Biochemist: The target is a bacterial Big-1 domain-containing protein: MVTVQVRWKGSNQPVKGSRVALGFDGLDRGVTSPQYTDSNGEARFSGSGTGEVYVDGTTRYTGRLDGRIVVYIPGP

The starting nanobody, numbered sequentially rather than by an antibody scheme, is: EVQLVESGGGLVQAGGSLRLSCAASGSISNIIYFGWYRQAPGKQRVVVASISESGKADYSNSVKGRFTISRDNAKNTVYLQMNSLKPEDTAVYYCWLIDSYFRSYWGQGTQVTVSS

A model of the two together, with the target as the first chain:
Amino acid sequence: MVTVQVRWKGSNQPVKGSRVALGFDGLDRGVTSPQYTDSNGEARFSGSGTGEVYVDGTTRYTGRLDGRIVVYIPGP
Amino acid sequence: EVQLVESGGGLVQAGGSLRLSCAASGSISNIIYFGWYRQAPGKQRVVVASISESGKADYSNSVKGRFTISRDNAKNTVYLQMNSLKPEDTAVYYCWLIDSYFRSYWGQGTQVTVSS
């Protein structure tokens, strides 16, 4: 299970409605369907591994994809 | 829409080299993955190599050490350098990509024939 929380870098507040997806490393490139963050800025995915977190099409994290990951986007 | 155009296929003697290119054009969102698949006569289409936006490449065991995938993000182009080619590498090679909306696109394929 992977939980991604998106926060504004400036305010440190959760971001609702961001489009989040995971891209897992590997030859076949396992990619999740996009999920939109909830009122707590969270999106949840099954699976685990290594790879990237994409927020609105931009890579915001690279590394282990397991458990809880907090990412920041520029703004307010 | 997105269009994928492969080039660089052809006939080559065993032990030789080829470089495949695939350019993506059209209304392109950011491309998160590129890949090369191949389909030999009478076989299923299988993945050969793939590369992430950050440049992390992965290869099937049958081509590891002989093939190199690379990408030029400014040109939305992926390459496959194929060295030490063997007759068993004979196949139609397909370019593949996934964009930032997780839509898949396939090229029309380019024939690679490796003679003994």

Structural biologist: Every structure and binding outcome here comes from computation, not measurement.

Biochemist: What does p.Ser50Asn/p.Ser52Gly/p.Asp58Lys do in the nanobody's CDR2?

Structural biologist: It is predicted to weaken binding. Neither version docks convincingly, so contacts offer no explanation. The starting design remains the parent.

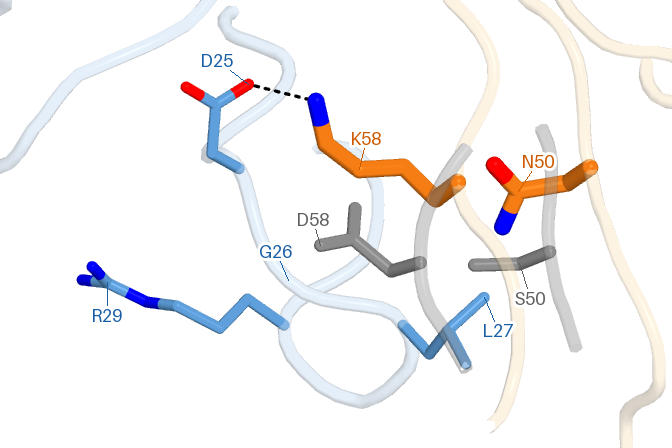
The p.Ser50Asn/p.Asp58Lys edits near target Asp25, Gly26, Leu27 and Arg29, with old side chains gray, new ones orange and target residues blue. Each close-up shows one of several predicted models, with close polar atoms joined by dashes; the discussion ignores those that don't recur across predictions.

Biochemist: And p.Asn30Lys, in CDR1?

Structural biologist: Predicted binding is essentially unchanged. Lys30 rests against target Gly57 and hydrogen-bonds to Thr58, but the parent has no reliable pose for comparison. The edit is dropped.

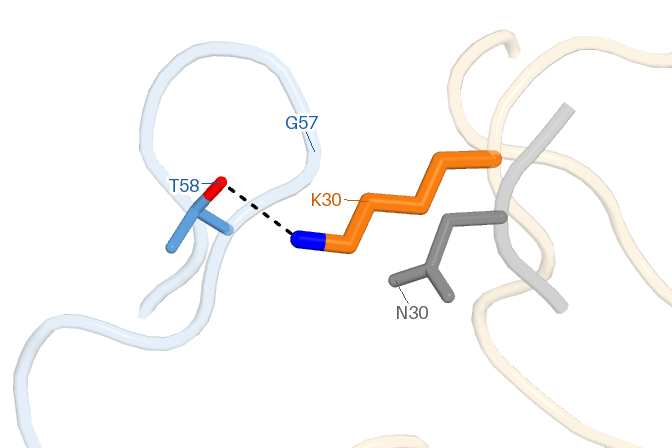
The p.Asn30Lys edit beside target Gly57 and Thr58.

Biochemist: What about p.Tyr33Met/p.Ile98Val, in CDR1 and CDR3?

Structural biologist: The pair is computed to be unfavorable and is discarded. Both side chains shrink, but docking stays too uncertain to say why that matters.

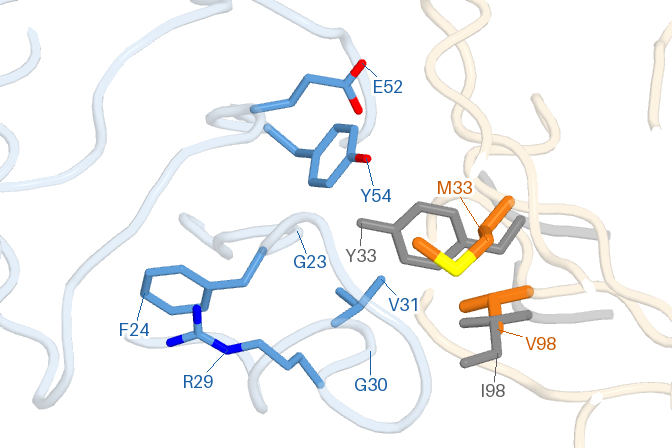
The p.Tyr33Met/p.Ile98Val edits near target Arg29, Val31 and Tyr54.

Biochemist: How does p.Tyr33Gly/p.Ser52Glu fare?

Structural biologist: It is expected to reduce affinity, so the parent stands. CDR1 loses a ring and CDR2 gains a charge, again without a trustworthy pose to interpret.

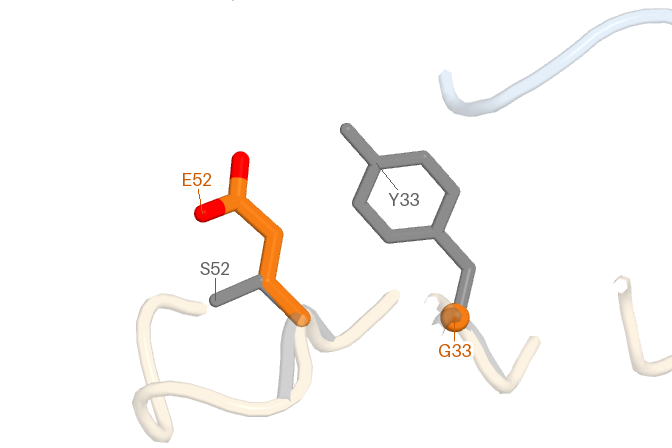
The p.Tyr33Gly/p.Ser52Glu edits, with the old binder overlaid on the new pose and no target residue close enough to draw.

Biochemist: What comes of p.Ile32Leu/p.Tyr33Asn/p.Phe102Leu?

Structural biologist: This design is predicted to boost binding and becomes the parent. A credible pose appears. In CDR1, Leu32 leans on target Tyr54, while Asn33 lies against target Arg29 and hydrogen-bonds to its backbone. In CDR3, Leu102 meets target Ser33 and Pro34. No edit can be credited individually.

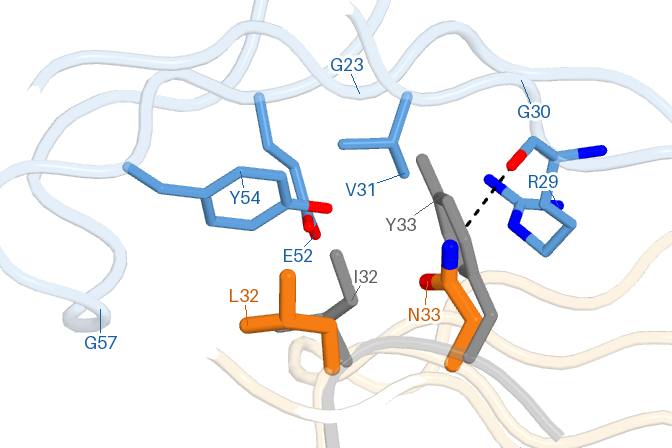
The p.Ile32Leu/p.Tyr33Asn edits near target Arg29, Val31 and Tyr54.

Biochemist: What does p.Glu53Asn do in CDR2?

Structural biologist: It is expected to enhance affinity and is carried forward. Both side chains hydrogen-bond to target Thr59, so contacts alone don't explain it. Removing a negative charge near target Glu52 may relieve repulsion.

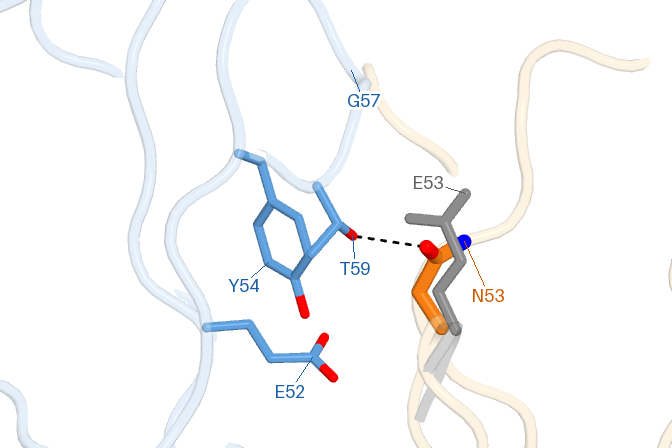
The p.Glu53Asn edit near target Glu52, Tyr54 and Thr59.

Biochemist: And restoring the ring with p.Leu102Phe?

Structural biologist: It is computed to be neutral, so Leu102 stays. In this parent the leucine touches target Val31, whereas phenylalanine spans Val31 through Pro34. Broader contact alone apparently isn't enough.

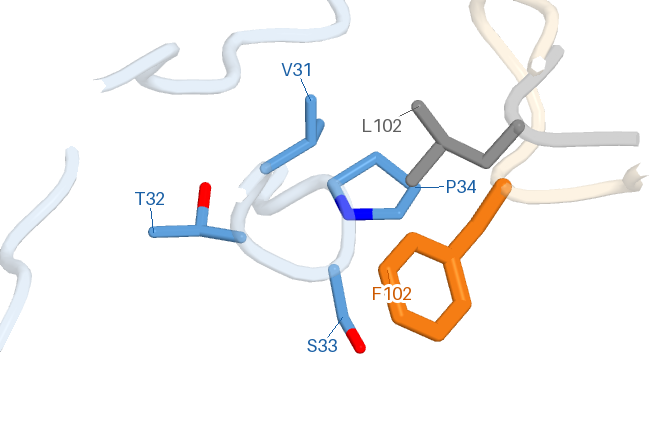
The p.Leu102Phe edit beside target Val31, Thr32, Ser33 and Pro34.

Biochemist: What about p.Ser54Asn/p.Ala57Val/p.Leu102Phe?

Structural biologist: This design is predicted to destabilize the complex sharply and is dropped. Asn54 hydrogen-bonds to target Glu52 and Thr62 but lacks serine's backbone bond to Glu52. Val57, like alanine, only grazes target Arg29, and the nanobody's Asn33 loses its bond to that residue's backbone. Phe102 was neutral alone, which casts suspicion on the CDR2 edits.

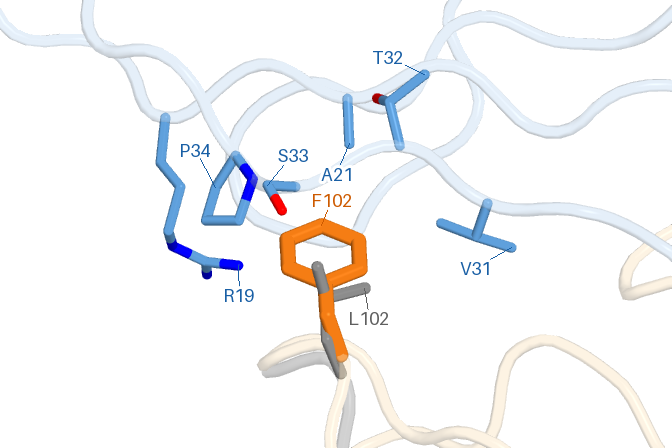
The p.Leu102Phe edit near target Ala21, Val31 and Pro34.

Biochemist: How does p.Ile51Asn/p.Ser100Thr/p.Tyr101Asn compare?

Structural biologist: It is predicted to diminish binding, and the parent stays. Position 51 has little target contact either way, and Thr100 preserves serine's contacts. Asn101, however, scarcely reaches target Arg19, which the tyrosine lay against, and the nanobody's Asn33 lets go of target Arg29. Losing the ring may contribute.

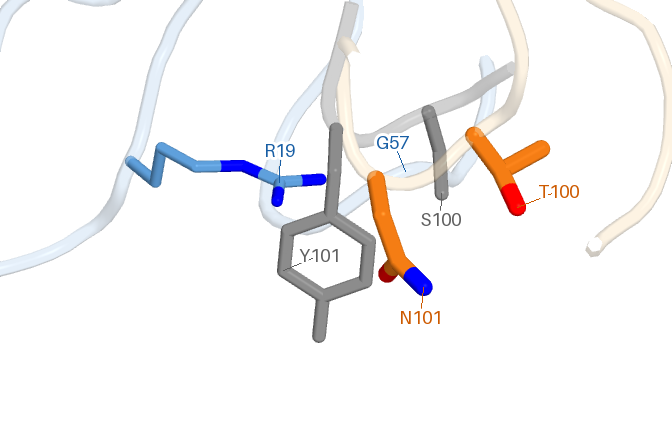
The p.Ser100Thr/p.Tyr101Asn edits near target Arg19 and Gly57.

Biochemist: And p.Ser52Asn/p.Tyr59Met, in CDR2?

Structural biologist: The pair is computed to be strongly unfavorable and is set aside. Ser52 hydrogen-bonds to target Glu52, whereas Asn52 merely touches it. The nanobody's Asn33 also loses its hydrogen bond to target Arg29. Either residue at 59 just brushes target Leu27, making position 52 the likelier cause.

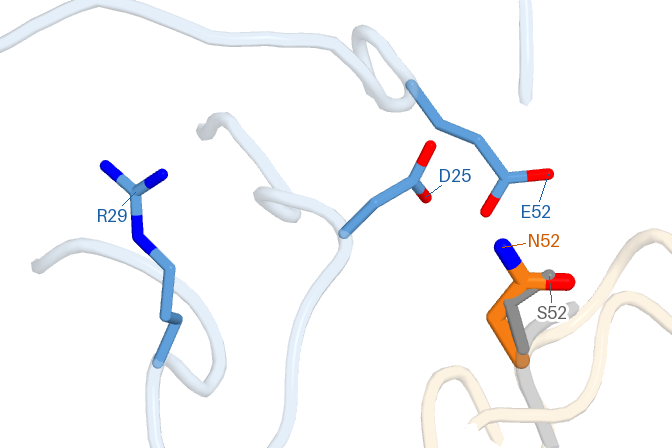
The p.Ser52Asn edit near target Asp25, Arg29 and Glu52.

Biochemist: What happens with p.Ser50Val/p.Tyr59Arg/p.Ser100Arg?

Structural biologist: Affinity is expected to fall steeply, so none is kept. No dependable pose remains. In the parent, Ser50 hydrogen-bonds to the backbone of target Leu27, which valine's side chain cannot do. Ser100 sits by target Arg19, where another arginine could be repelled.

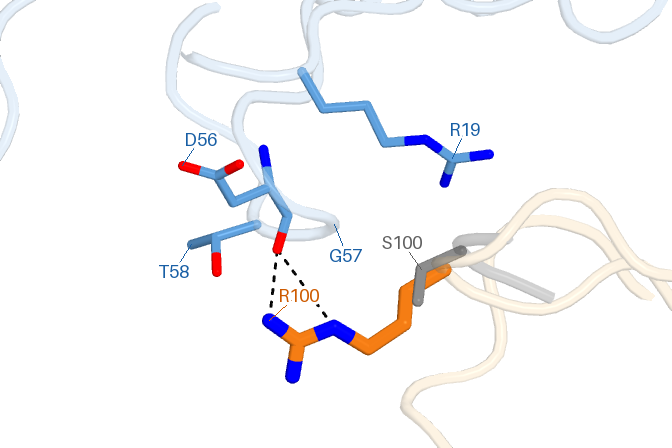
The p.Ser100Arg edit near target Arg19, Asp56 and Gly57.

Biochemist: What about p.Ser52Thr/p.Asp58Gly?

Structural biologist: It is predicted to weaken binding greatly and is discarded, with docking again uncertain. The parent's Asp58 forms a salt bridge with target Arg29 and hydrogen-bonds to the backbone of Gly26. Glycine has no carboxylate for either job, though threonine's extra methyl could also crowd position 52.

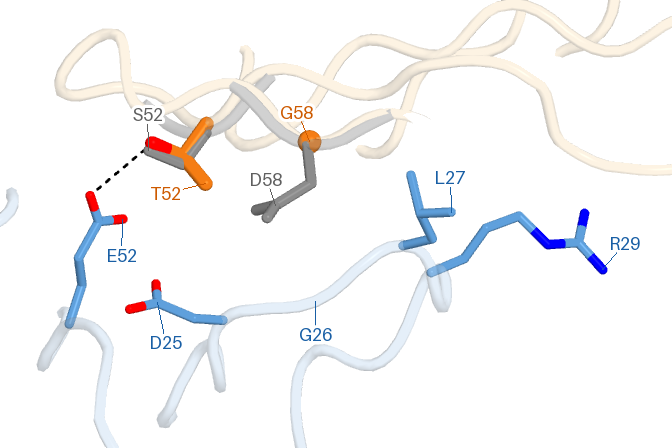
The p.Ser52Thr/p.Asp58Gly edits near target Gly26, Arg29 and Glu52.

Biochemist: And p.Ser50Val/p.Ser100Glu/p.Tyr101Glu?

Structural biologist: These are predicted to destabilize the complex severely, so the parent holds. Glutamates might seem suited to target Arg19, but no credible pose forms. Target Asp56 is also nearby, and the Ser50 hydroxyl and Tyr101 ring are gone, so the cause is unresolved.

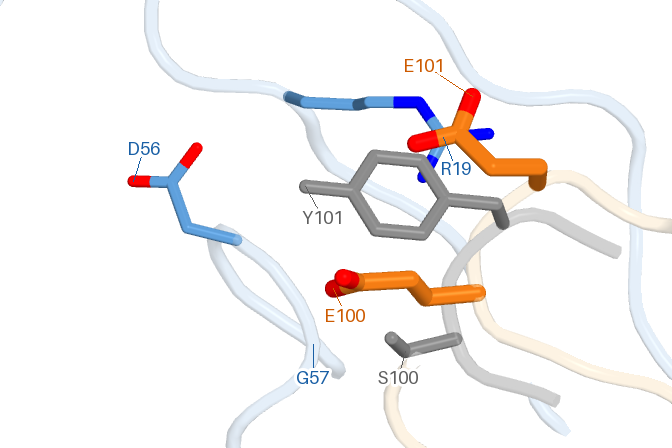
The p.Ser100Glu/p.Tyr101Glu edits near target Arg19, Asp56 and Gly57.

Biochemist: What does p.Asn53Gln/p.Leu102Phe do?

Structural biologist: It is predicted to strengthen binding greatly and becomes the parent. Gln53 retains the hydrogen bond to target Thr59, adds bonds to the backbones of Gly57 and Thr59, and lies against Tyr54. Phe102 covers target Val31 through Pro34, and the nanobody's Ser100 and Tyr101 gain hydrogen bonds to target Arg19. Since Phe102 alone was neutral, glutamine's longer reach probably matters most, though the edits may cooperate.

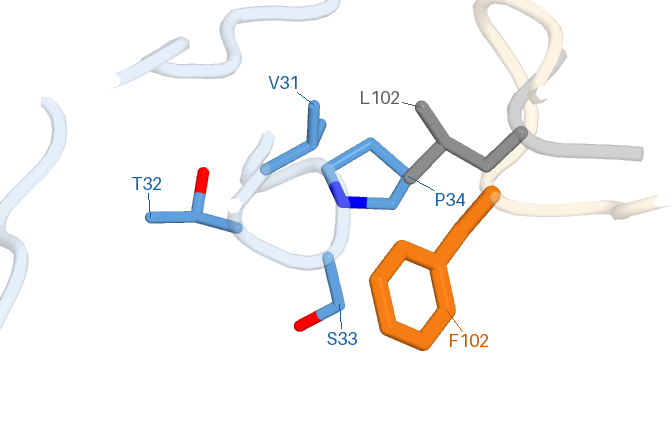
The p.Leu102Phe edit against target Val31, Thr32, Ser33 and Pro34.

Biochemist: How about p.Ser50Glu/p.Tyr59Gly?

Structural biologist: The pair is expected to reduce affinity and is dropped. Glu50 touches target Leu27 but loses serine's bond to its backbone and contact with Arg29. The nanobody's Asn33 also disengages from that arginine. Position 59 stays peripheral, suggesting that glutamate fits poorly at 50.

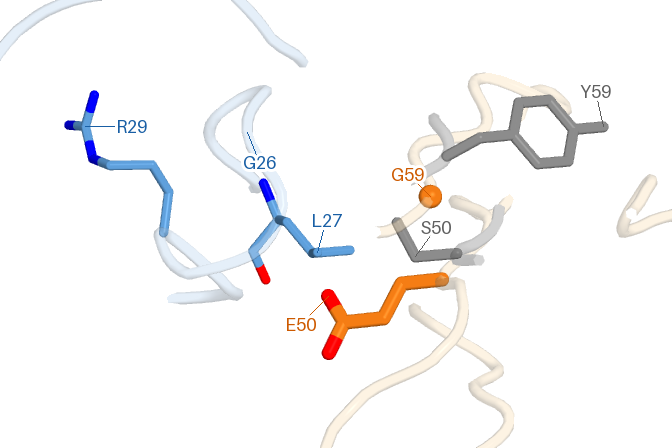
The p.Ser50Glu/p.Tyr59Gly edits near target Gly26, Leu27 and Arg29.

Biochemist: And p.Leu32Val, in CDR1?

Structural biologist: It is computed to be unfavorable, so leucine stays. Valine still meets target Tyr54 and adds Val31, but the nanobody's Asp58 loses its bond to target Gly26, and Phe102 slips off target Pro34. The shorter side chain may shift how the nanobody sits.

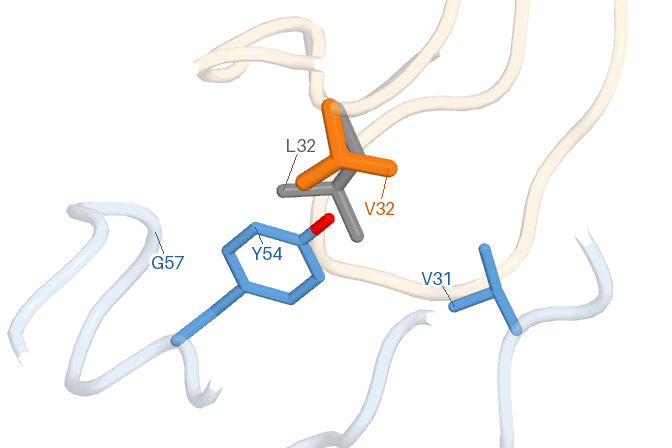
The p.Leu32Val edit near target Val31, Tyr54 and Gly57.

Biochemist: What comes of p.Gln53Glu/p.Asp58Glu/p.Tyr101Phe?

Structural biologist: This design is predicted to diminish binding drastically and is not kept. Its pose is unreliable. Glu53 cannot donate hydrogen bonds as glutamine does, Glu58 lengthens the salt-bridge partner of target Arg29, and Phe101 lacks a hydroxyl to offer target Arg19. Any could contribute.

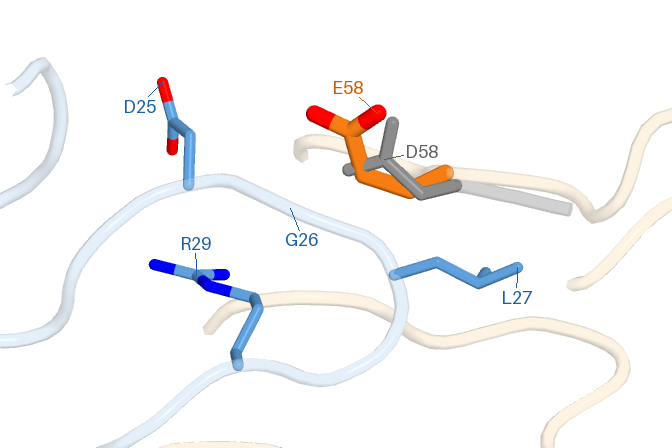
The p.Asp58Glu edit near target Gly26, Leu27 and Arg29.

Biochemist: And p.Ser52Arg?

Structural biologist: It is predicted to weaken binding sharply, so serine stays. Arg52 gains a salt bridge with target Asp25 but gives up the hydrogen bond to target Glu52. The nanobody's Asn33 and Ser50 also lose their bonds to the target backbone. Arginine's bulk probably disrupts this close fit.

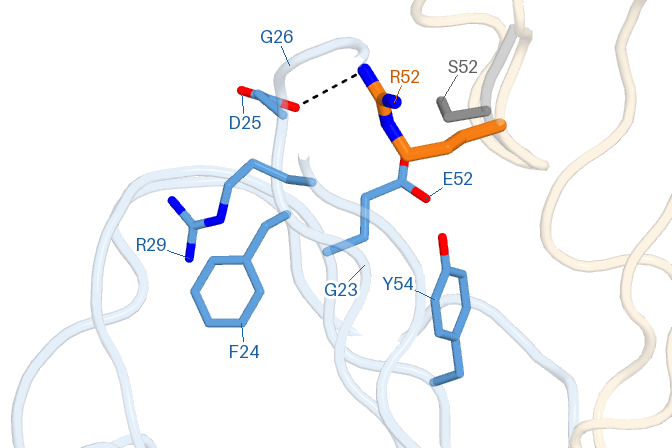
The p.Ser52Arg edit near target Asp25, Arg29 and Glu52.

Biochemist: Which design is best overall, and what does this target want?

Structural biologist: The best carries p.Ile32Leu/p.Tyr33Asn/p.Glu53Gln, with Phe102 restored. It has a confident modelled interface and is predicted to bind far more strongly than the starting design: EVQLVESGGGLVQAGGSLRLSCAASGSISNILNFGWYRQAPGKQRVVVASISQSGKADYSNSVKGRFTISRDNAKNTVYLQMNSLKPEDTAVYYCWLIDSYFRSYWGQGTQVTVSS

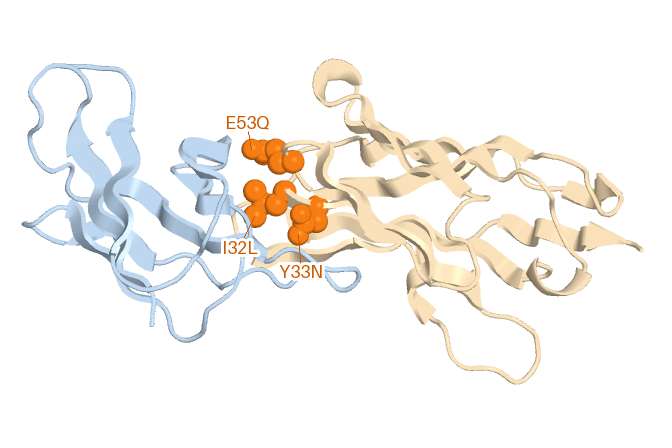
The final complex, with the target pale blue, the binder pale orange and side chains that differ from the start as orange spheres.

Structural biologist: The predictions favor a neutral amide at nanobody position 53, preferably glutamine, reaching target Gly57 and Thr59, and leucine at 32 against target Tyr54. Around target Arg29, they favor compact polar residues: Asn33 and Ser50 for backbone hydrogen bonds, and Asp58 for the salt bridge. The nanobody's Ser52 and Ser54 supply hydrogen bonds to target Glu52. In CDR3, Ser100 and Tyr101 engage target Arg19, while Phe102 covers target Val31 through Pro34, although leucine did equally well when compared directly.

They disfavor bulk at 52, a negative charge at 53 and valine at 32. Replacing Ser50, Ser54, Asp58 or Tyr101 also looks risky, though those edits only appear in combinations. A new contact, even a salt bridge, is not expected to help if it costs the surrounding hydrogen bonds.